Mutating a nanobody against a CheX-like protein

The target was the chemotaxis phosphatase CheX-like domain-containing protein of a Terriglobia bacterium.

Target sequence: MTDDGIERVLAKSTGEVLEQMFFVRALNEPNPSPPATESQLVAEVSFEGQPSGRLGLRVNAAAARSIAADFLGEDECSLSEGQVGEVICELANIICGSVLSSVESETTFRLKSPRLLSMPEEFAAEGAVVHSVTLDRGVLGVAFSAEKPICPLAV

Starting nanobody, numbered sequentially along the chain: QVQLVETGGGLVQAGGSLRLSCAASGNIDGIASMGWYRQAPGKQRELVAAIFSTGLTRYADSVQGRFTISRDNAKNAVYLQMNSLTPEDTAVYFCNAIQNIVRPGGGFPDYWGQGTQVTVSS

Structure prediction before any mutation:
């Protein structure tokens, strides 16, 4: 299966999770990269299965804070940096689960607890399938990789 | 696979407090979140509070500031401290857990306890 098949699953899962569970609208613009100087949050979710792999999620600080405020029902100014990071981790976890529910596998996948990464470049492994979403306050990227080729679940 | 056992329900006067406990057992690897839902007669089950493996907590608007969810990772238990109770809090309270395991075509599996009755009298 080509990267286009997995990218479609990644795009669909990312958009649906953002809108349905985090109440964030994805914009239809091309997806520019965030400025290199703006602070980024990067989360990782590793999964074990046949095959094992990971999902990385990267988002600029302004968009991350907006997403966290919407998810928690709080004002942006009331959130700690820790709370923002924890929401971004949960977003990554939910997106990863959604992607994995839509791929072929002989076995179940077990997702490890999401965690923040200290380096933005750790967002995507070499050869990862990447999808970016333009948001009101910035850009959110997701990167999906597996140890072996993985195919979308036939509908 | 995951078994949830609630304790701590009962009858309490308005303004009083209760503490609910829920212990998870069985195949507890990969629990992403635990939480409490409640269902009053004739109403749909609604979220009360959730706590994620990261420590993040989320509350229904109706209980914000009055209820506190916490967890004990060593015991795989979650607690709900309920303060300033009112008769509108009367419901069956259910413990819920969501496991970070995914099968193709399915979502994250969730598990429910048997429920514990909380009755707040005026």
């Amino acid at each position: 299966m080509t990267d286009d098949g997995i990218e479609r699953v990644l795009a669909k899962s990312t958009g649906e999770v953002l809108e349905q569970m985090f109440f964030v609208r994805a914009l239809n613009e091309p997806n520019p990269s965030p400025p290199a100087t703006e602070s980024q949050l990067v989360a990782e979710v590793s999964f074990e299965g046949q095959p094992s792999g990971r999902l990385g999620l990267r988002v600029n600080a302004a968009a991350a804070r907006s997403i966290a405020a919407d998810f928690l029902g709080e004002d942006e100014c009331s959130l700690s940096e820790g709370q923002v990071g924890e929401v971004i981790c949960e977003l990554a976890n939910i997106i990863c689960g959604s992607v994995l529910s839509s791929v072929e596998s002989e076995t179940t996948f077990r997702l490890k607890s999401p965690r923040l990464l200290s380096m933005p470049e750790e967002f995507a492994a070499e050869g990862a399938v990447v999808h970016s979403v333009t948001l009101d306050r910035g850009v959110l990227g997701v990167a999906f990789s597996a140890e072996k080729p993985i195919c979308p679940l036939a509908v | 696979q995951v078994q949830l056992v609630e304790t701590g329900g009962g009858l309490v006067q308005a303004g009083g407090s209760l503490r609910l406990s829920c212990a998870a057992s069985g195949n507890i690897d990969g629990i992403a979140s635990m939480g409490w839902y409640r269902q009053a007669p004739g109403k749909q089950r609604e979220l009360v509070a959730a706590i994620f493996s990261t420590g993040l907590t989320r509350y229904a608007d109706s209980v914000q500031g009055r209820f506190t969810i916490s967890r004990d990772n060593a015991k795989n238990a979650v607690y709900l401290q309920m303060n300033s109770l009112t008769p509108e809090d009367t419901a069956v309270y259910f413990c819920n857990a969501i496991q970070n395991i995914v099968r193709p075509g399915g979502g994250f599996p969730d598990y429910w306890g048997q429920g514990t009755q909380v009755t707040v009298s005026s």

Nothing was measured in the laboratory; all structures and effects on binding were computed predictions.

The first mutation was Phe108→Ile, in the nanobody's CDR3, where the phenyl ring lay against the target's Gly97 and Leu111. In silico, the mutant greatly underperformed the starting design, which remained the template. It could not be placed reliably on the target. A helical glycine leaves a shallow surface, which a flat ring probably covered better than a branched chain.

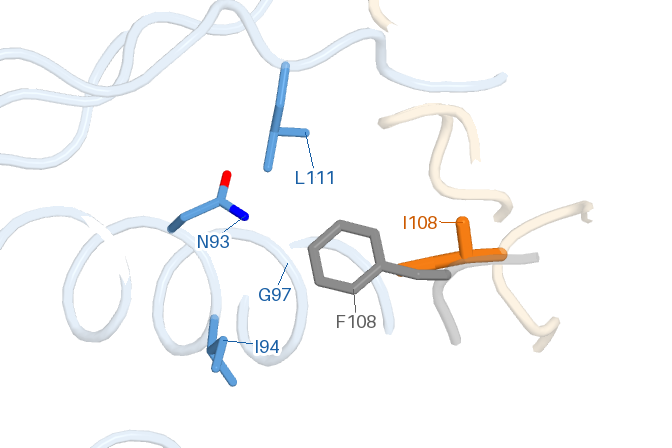
Phe108→Ile, with the old side chain gray, the new one orange, and target residues Asn93, Ile94, Gly97 and Leu111 blue. These views use one predicted model apiece and draw its polar contacts as dashes; the text goes by what most predictions agree on, which may be fewer bonds.

Thr57→Arg altered a CDR2 residue that only grazed the target's Leu72. The mutant was superior by the score and became the template. Arginine made no closer contact, although binder Thr54 gained target Pro114 and binder Phe52 left target Phe71. These shifts did not clearly explain the improvement.

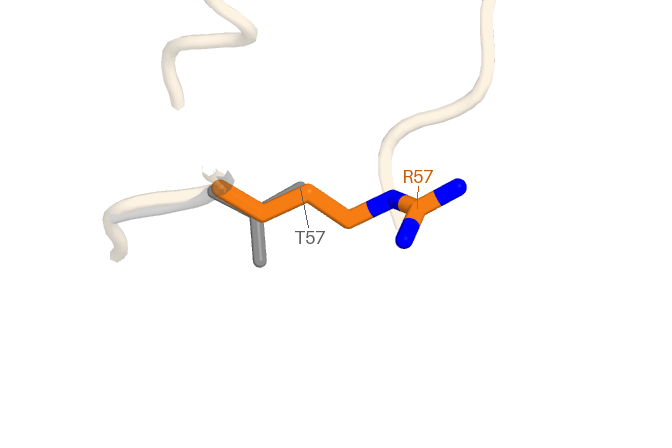
Thr57→Arg, with no target residue near enough to draw.

Phe108→Thr again replaced the ring covering the target's Gly97 and Leu111. This mutant was far inferior by the score. Threonine found no lasting contact, presumably being too short and polar to cover that patch.

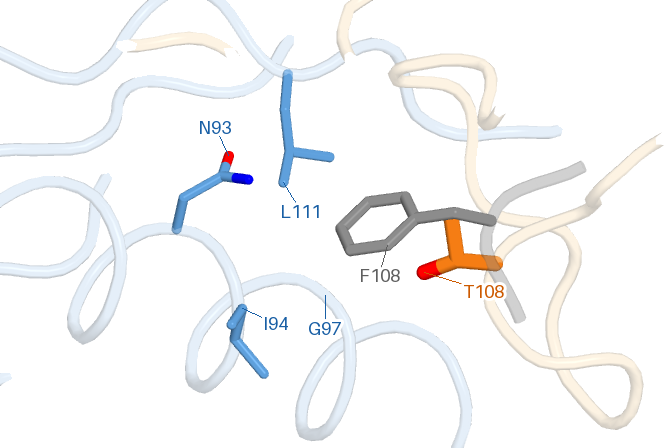
Phe108→Thr beside target Asn93, Ile94, Gly97 and Leu111.

Gly106→Tyr added a ring where CDR3 brushed the target's Ser101. The mutant underperformed the template in silico. Tyrosine had no steady partner, and although CDR2 gained some contacts, binder Asn100 lost its hydrogen bond to target Asn93. The loop may have been displaced in this background.

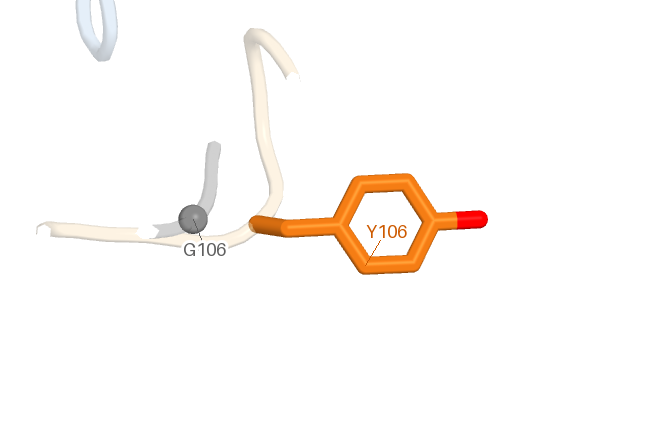
Gly106→Tyr, with no target residue in drawing range.

Val102→Tyr changed a CDR3 residue that nestled among the target's Gly97, Leu100 and Ser101 and shared a backbone hydrogen bond with its Phe109. By the score, the mutant was much inferior. No dependable binding geometry emerged, suggesting that the hollow could not hold so large a ring.

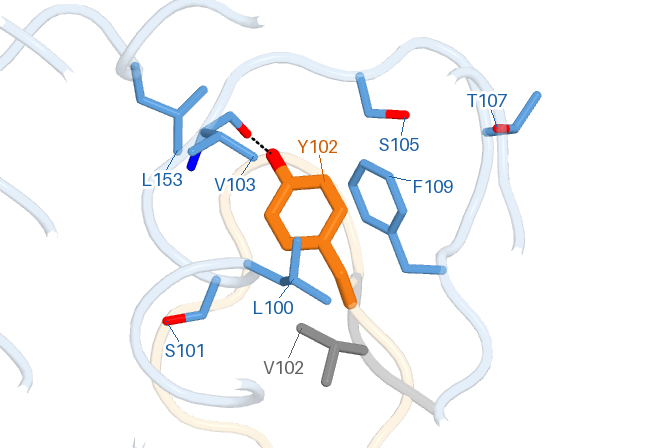
Val102→Tyr among target residues including Leu100, Ser101 and Phe109.

The next mutant combined Thr54→Tyr, Leu56→His and Ile101→Phe. On the target, the threonine had touched Glu86 and Pro114, the leucine Leu72, Glu86 and Val87, and the isoleucine Thr108 and Arg110. The combination underperformed severely in silico and gave no reliable complex. The new rings may have crowded the interface, but no single mutation could be blamed.

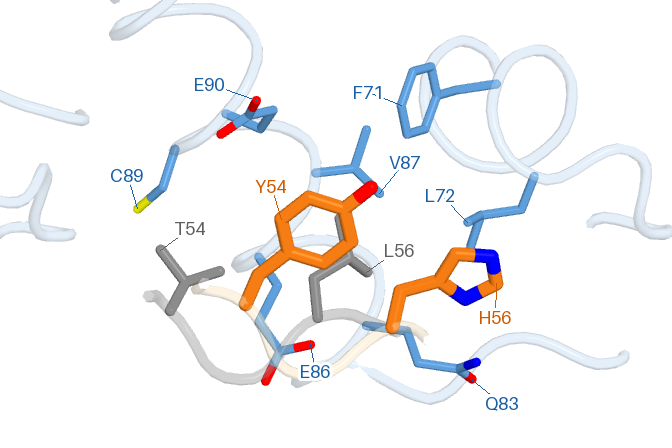
Leu56→His and Thr54→Tyr near target residues including Leu72, Glu86 and Val87.

Gly106→Ala added just a methyl group to the residue skimming the target's Ser101. The result was inferior by the score. Alanine made no stable contact, binder Asn100 lost its bond to target Asn93, and binder Phe108 left target Leu111. On this template, the loop seemed to benefit from glycine's flexibility.

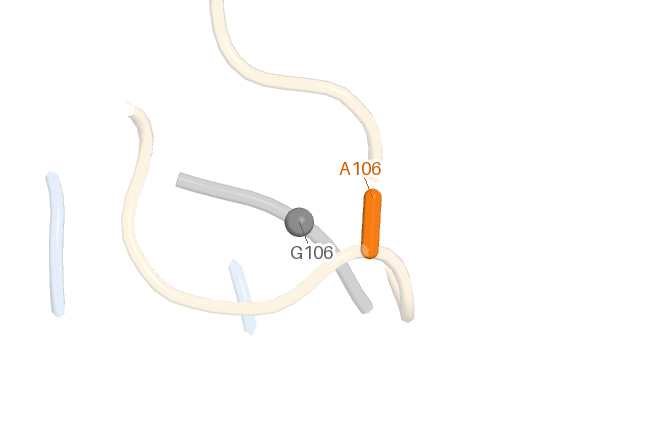
Gly106→Ala, with no target residue close enough to show.

Arg58→Lys kept the positive charge of a CDR2 residue resting on the target's Phe71. This mutant outperformed the template in silico and replaced it. Lysine retained that contact and added a hydrogen bond to the Phe71 backbone, while binder Phe52 also returned to Phe71. The compact amino group may have fitted the backbone carbonyl better than arginine's broad tip.

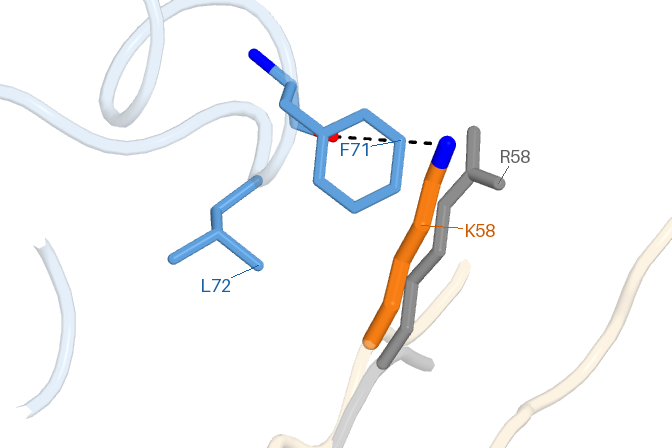
Arg58→Lys beside target Phe71 and Leu72.

Phe52→Tyr put a hydroxyl on the CDR2 ring lying against the target's Phe71 and Glu90. The mutant was comparable by the score and was not kept. Tyrosine had the same partners, so the hydroxyl apparently added little.

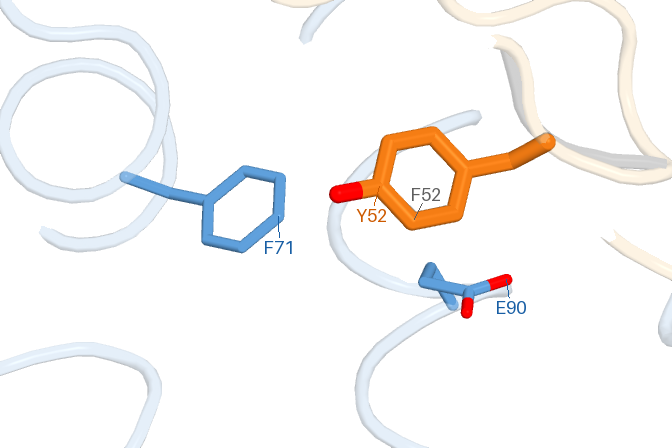
Phe52→Tyr beside target Phe71 and Glu90.

Val102→Leu lengthened the side chain seated among the target's Gly97, Leu100 and Ser101. In silico, it underperformed. Leucine preserved the backbone bond to target Phe109 but exchanged Ser101 for Leu111, and binder Gly105 lost its backbone bond to target Ser101. As with tyrosine, extra bulk probably unseated the loop.

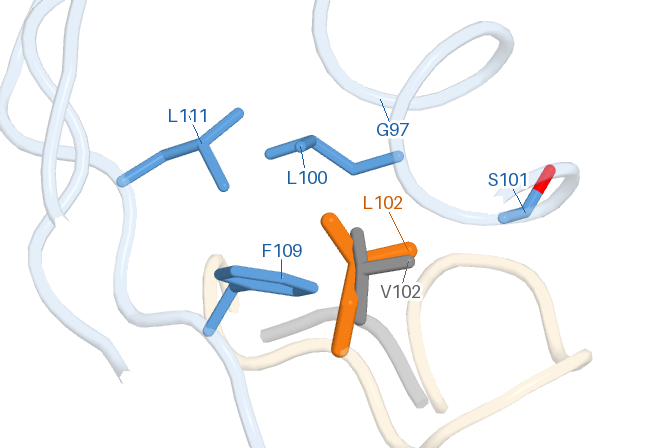
Val102→Leu among target Gly97, Leu100, Ser101, Phe109 and Leu111.

Asp29→Tyr replaced a CDR1 residue that formed a salt bridge with the target's Arg110. The mutant roughly matched the template in silico and was set aside. The ring lay against Arg110, perhaps compensating for the lost charge pair.

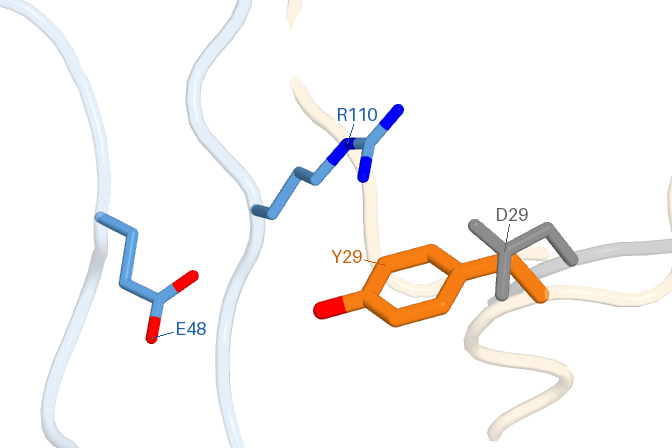
Asp29→Tyr near target Glu48 and Arg110.

Leu56→Asp introduced a charge where CDR2 met the target's Phe71, Leu72, Glu86 and Val87. The mutant was inferior by the score, and by a wide margin. Aspartate bonded to the Val87 backbone but lost Phe71 and sat near the negative Glu86. Repulsion and the burial of charge in a largely nonpolar patch were the likely costs.

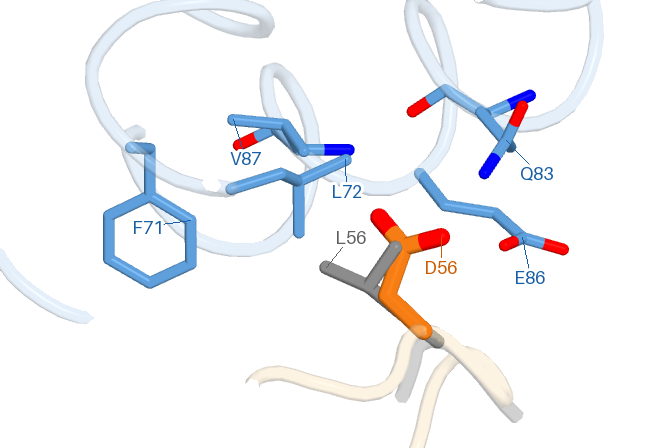
Leu56→Asp among target Phe71, Leu72, Gln83, Glu86 and Val87.

Ser53→Ala trimmed a CDR2 residue in faint contact with the target's Ser113 and Pro114. Performance in silico was essentially unchanged, and the template stood. Alanine still grazed Ser113, suggesting that the hydroxyl had contributed little.

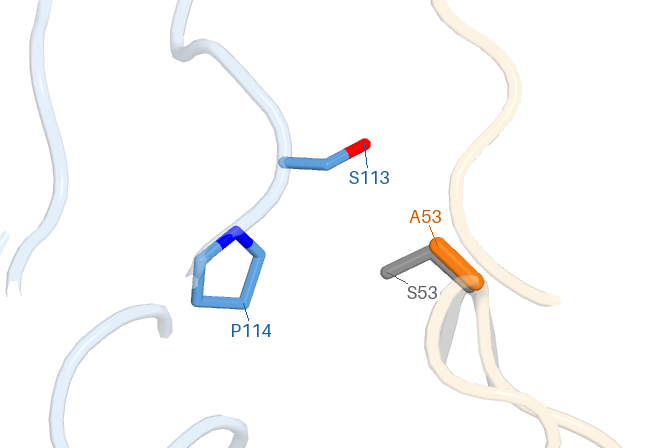
Ser53→Ala near target Ser113 and Pro114.

Gly107→Ile enlarged a CDR3 residue that scarcely reached the target's Ser101. The mutant was about level by the score and was not adopted. Isoleucine remained peripheral, and contacts gained and lost elsewhere in the loop may have cancelled out.

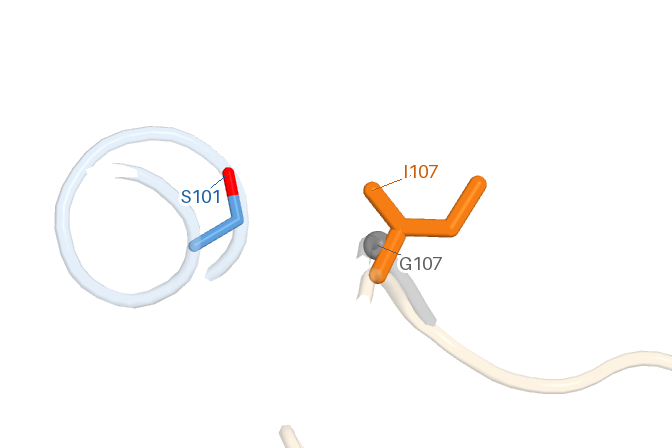
Gly107→Ile near target Ser101.

Gly30→Asn, Phe52→Tyr and Gly106→Tyr were then made together. Neither glycine had a steady partner in this template, while the phenylalanine touched the target's Phe71 and Glu90. The mutant outperformed the template in silico, and all three mutations were carried forward. Asn30, in CDR1, lay against target Arg110 and hydrogen-bonded to the backbone of target Leu111. Tyr52 kept only Glu90, Tyr106 brushed target Ser101, and binder Ser53 gained a bond to target Ser113. Since neither tyrosine had helped alone, Asn30 was a plausible contributor, but it was never introduced separately, and the gain belonged to the combination.

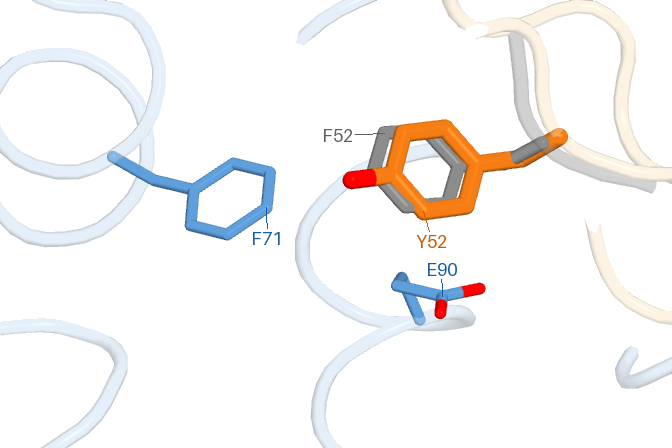
Phe52→Tyr in the triple mutant, beside target Phe71 and Glu90.

Another mutant joined Asn30→Ser, Tyr106→Gln and Phe108→Leu. On the target, the asparagine had engaged Arg110 and Leu111, the tyrosine had grazed Ser101, and the phenylalanine had covered Gly97 and Leu111. This set proved inferior by the score. Serine bonded to Arg110 but lost Leu111, glutamine stayed marginal, and leucine only skimmed target Asn93 and Gly97. Losing the ring at 108 may have hurt again, although its effect was not isolated.

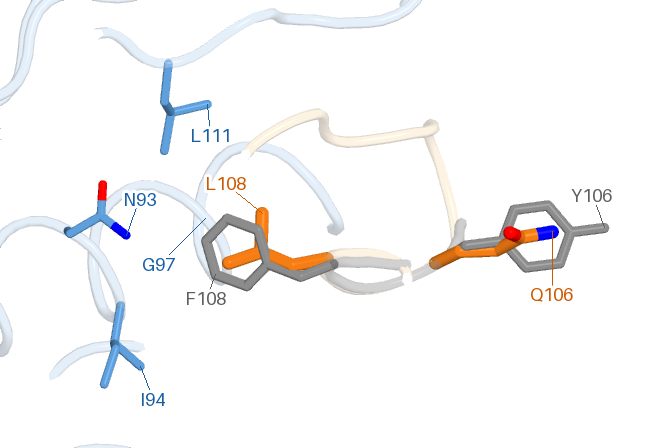
Phe108→Leu and Tyr106→Gln, with target Asn93, Ile94, Gly97 and Leu111.

Lys58→Ile replaced the side chain that touched the target's Phe71 and Leu72 and bonded to the Phe71 backbone. The mutant underperformed in silico. Isoleucine hardly reached either residue, which suggested that this position needed length and a hydrogen-bond donor.

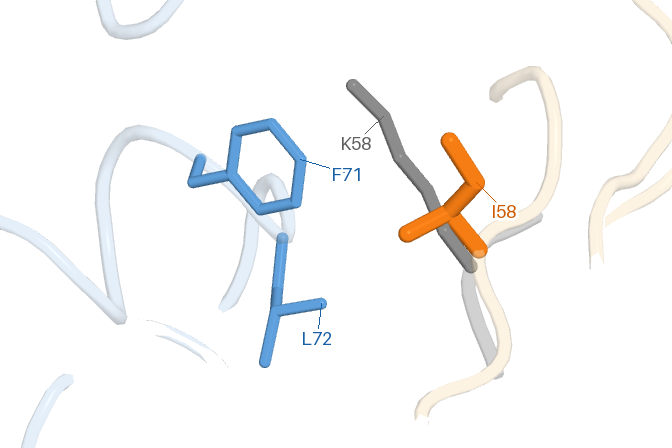
Lys58→Ile beside target Phe71 and Leu72.

Ser53→Ile removed the hydroxyl now bonded to the target's Ser113. By the score the mutant was about equivalent, so serine stayed. Isoleucine rested against target Ser113 and Pro114, apparently trading a hydrogen bond for packing of similar worth.

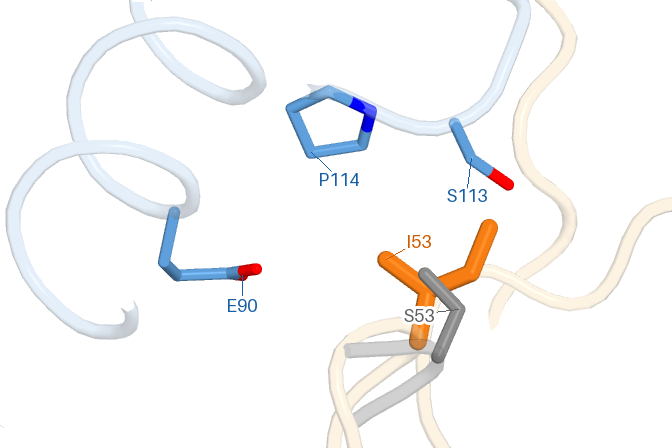
Ser53→Ile near target Glu90, Ser113 and Pro114.

The best design thus carried Gly30→Asn, Phe52→Tyr, Thr57→Arg, Arg58→Lys and Gly106→Tyr. It far outperformed the starting nanobody in silico, and its interface was predicted with confidence.

Final sequence: QVQLVETGGGLVQAGGSLRLSCAASGNIDNIASMGWYRQAPGKQRELVAAIYSTGLRKYADSVQGRFTISRDNAKNAVYLQMNSLTPEDTAVYFCNAIQNIVRPGYGFPDYWGQGTQVTVSS

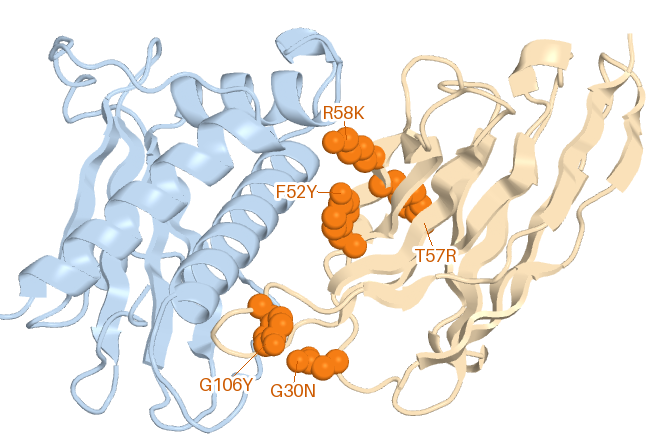
The final complex, with the target pale blue, the nanobody pale orange, and side chains differing from the start as orange spheres.

For this target, the predictions favored a closely fitted CDR3: a small branched valine at 102 against the target's Gly97, Leu100 and Ser101, and a phenyl ring at 108 over its Gly97 and Leu111. Backbone hydrogen bonds from binder Asn100, Val102 and Gly105 held the loop to target Leu111, Phe109 and Ser101, respectively. In CDR2, they favored a nonpolar leucine at 56 and a lysine at 58 reaching the target's Phe71 backbone, with either phenylalanine or tyrosine at 52. Arginine at 57 helped for unclear reasons, while Asn30 and Tyr106 were favored as part of a combination with Tyr52. Binder positions 29, 53 and 107 tolerated the replacements tried. The changes to avoid, by these predictions, were enlarging Val102, removing the ring at 108, placing an acid at 56 beside the target's Glu86, and putting a short nonpolar side chain at 58.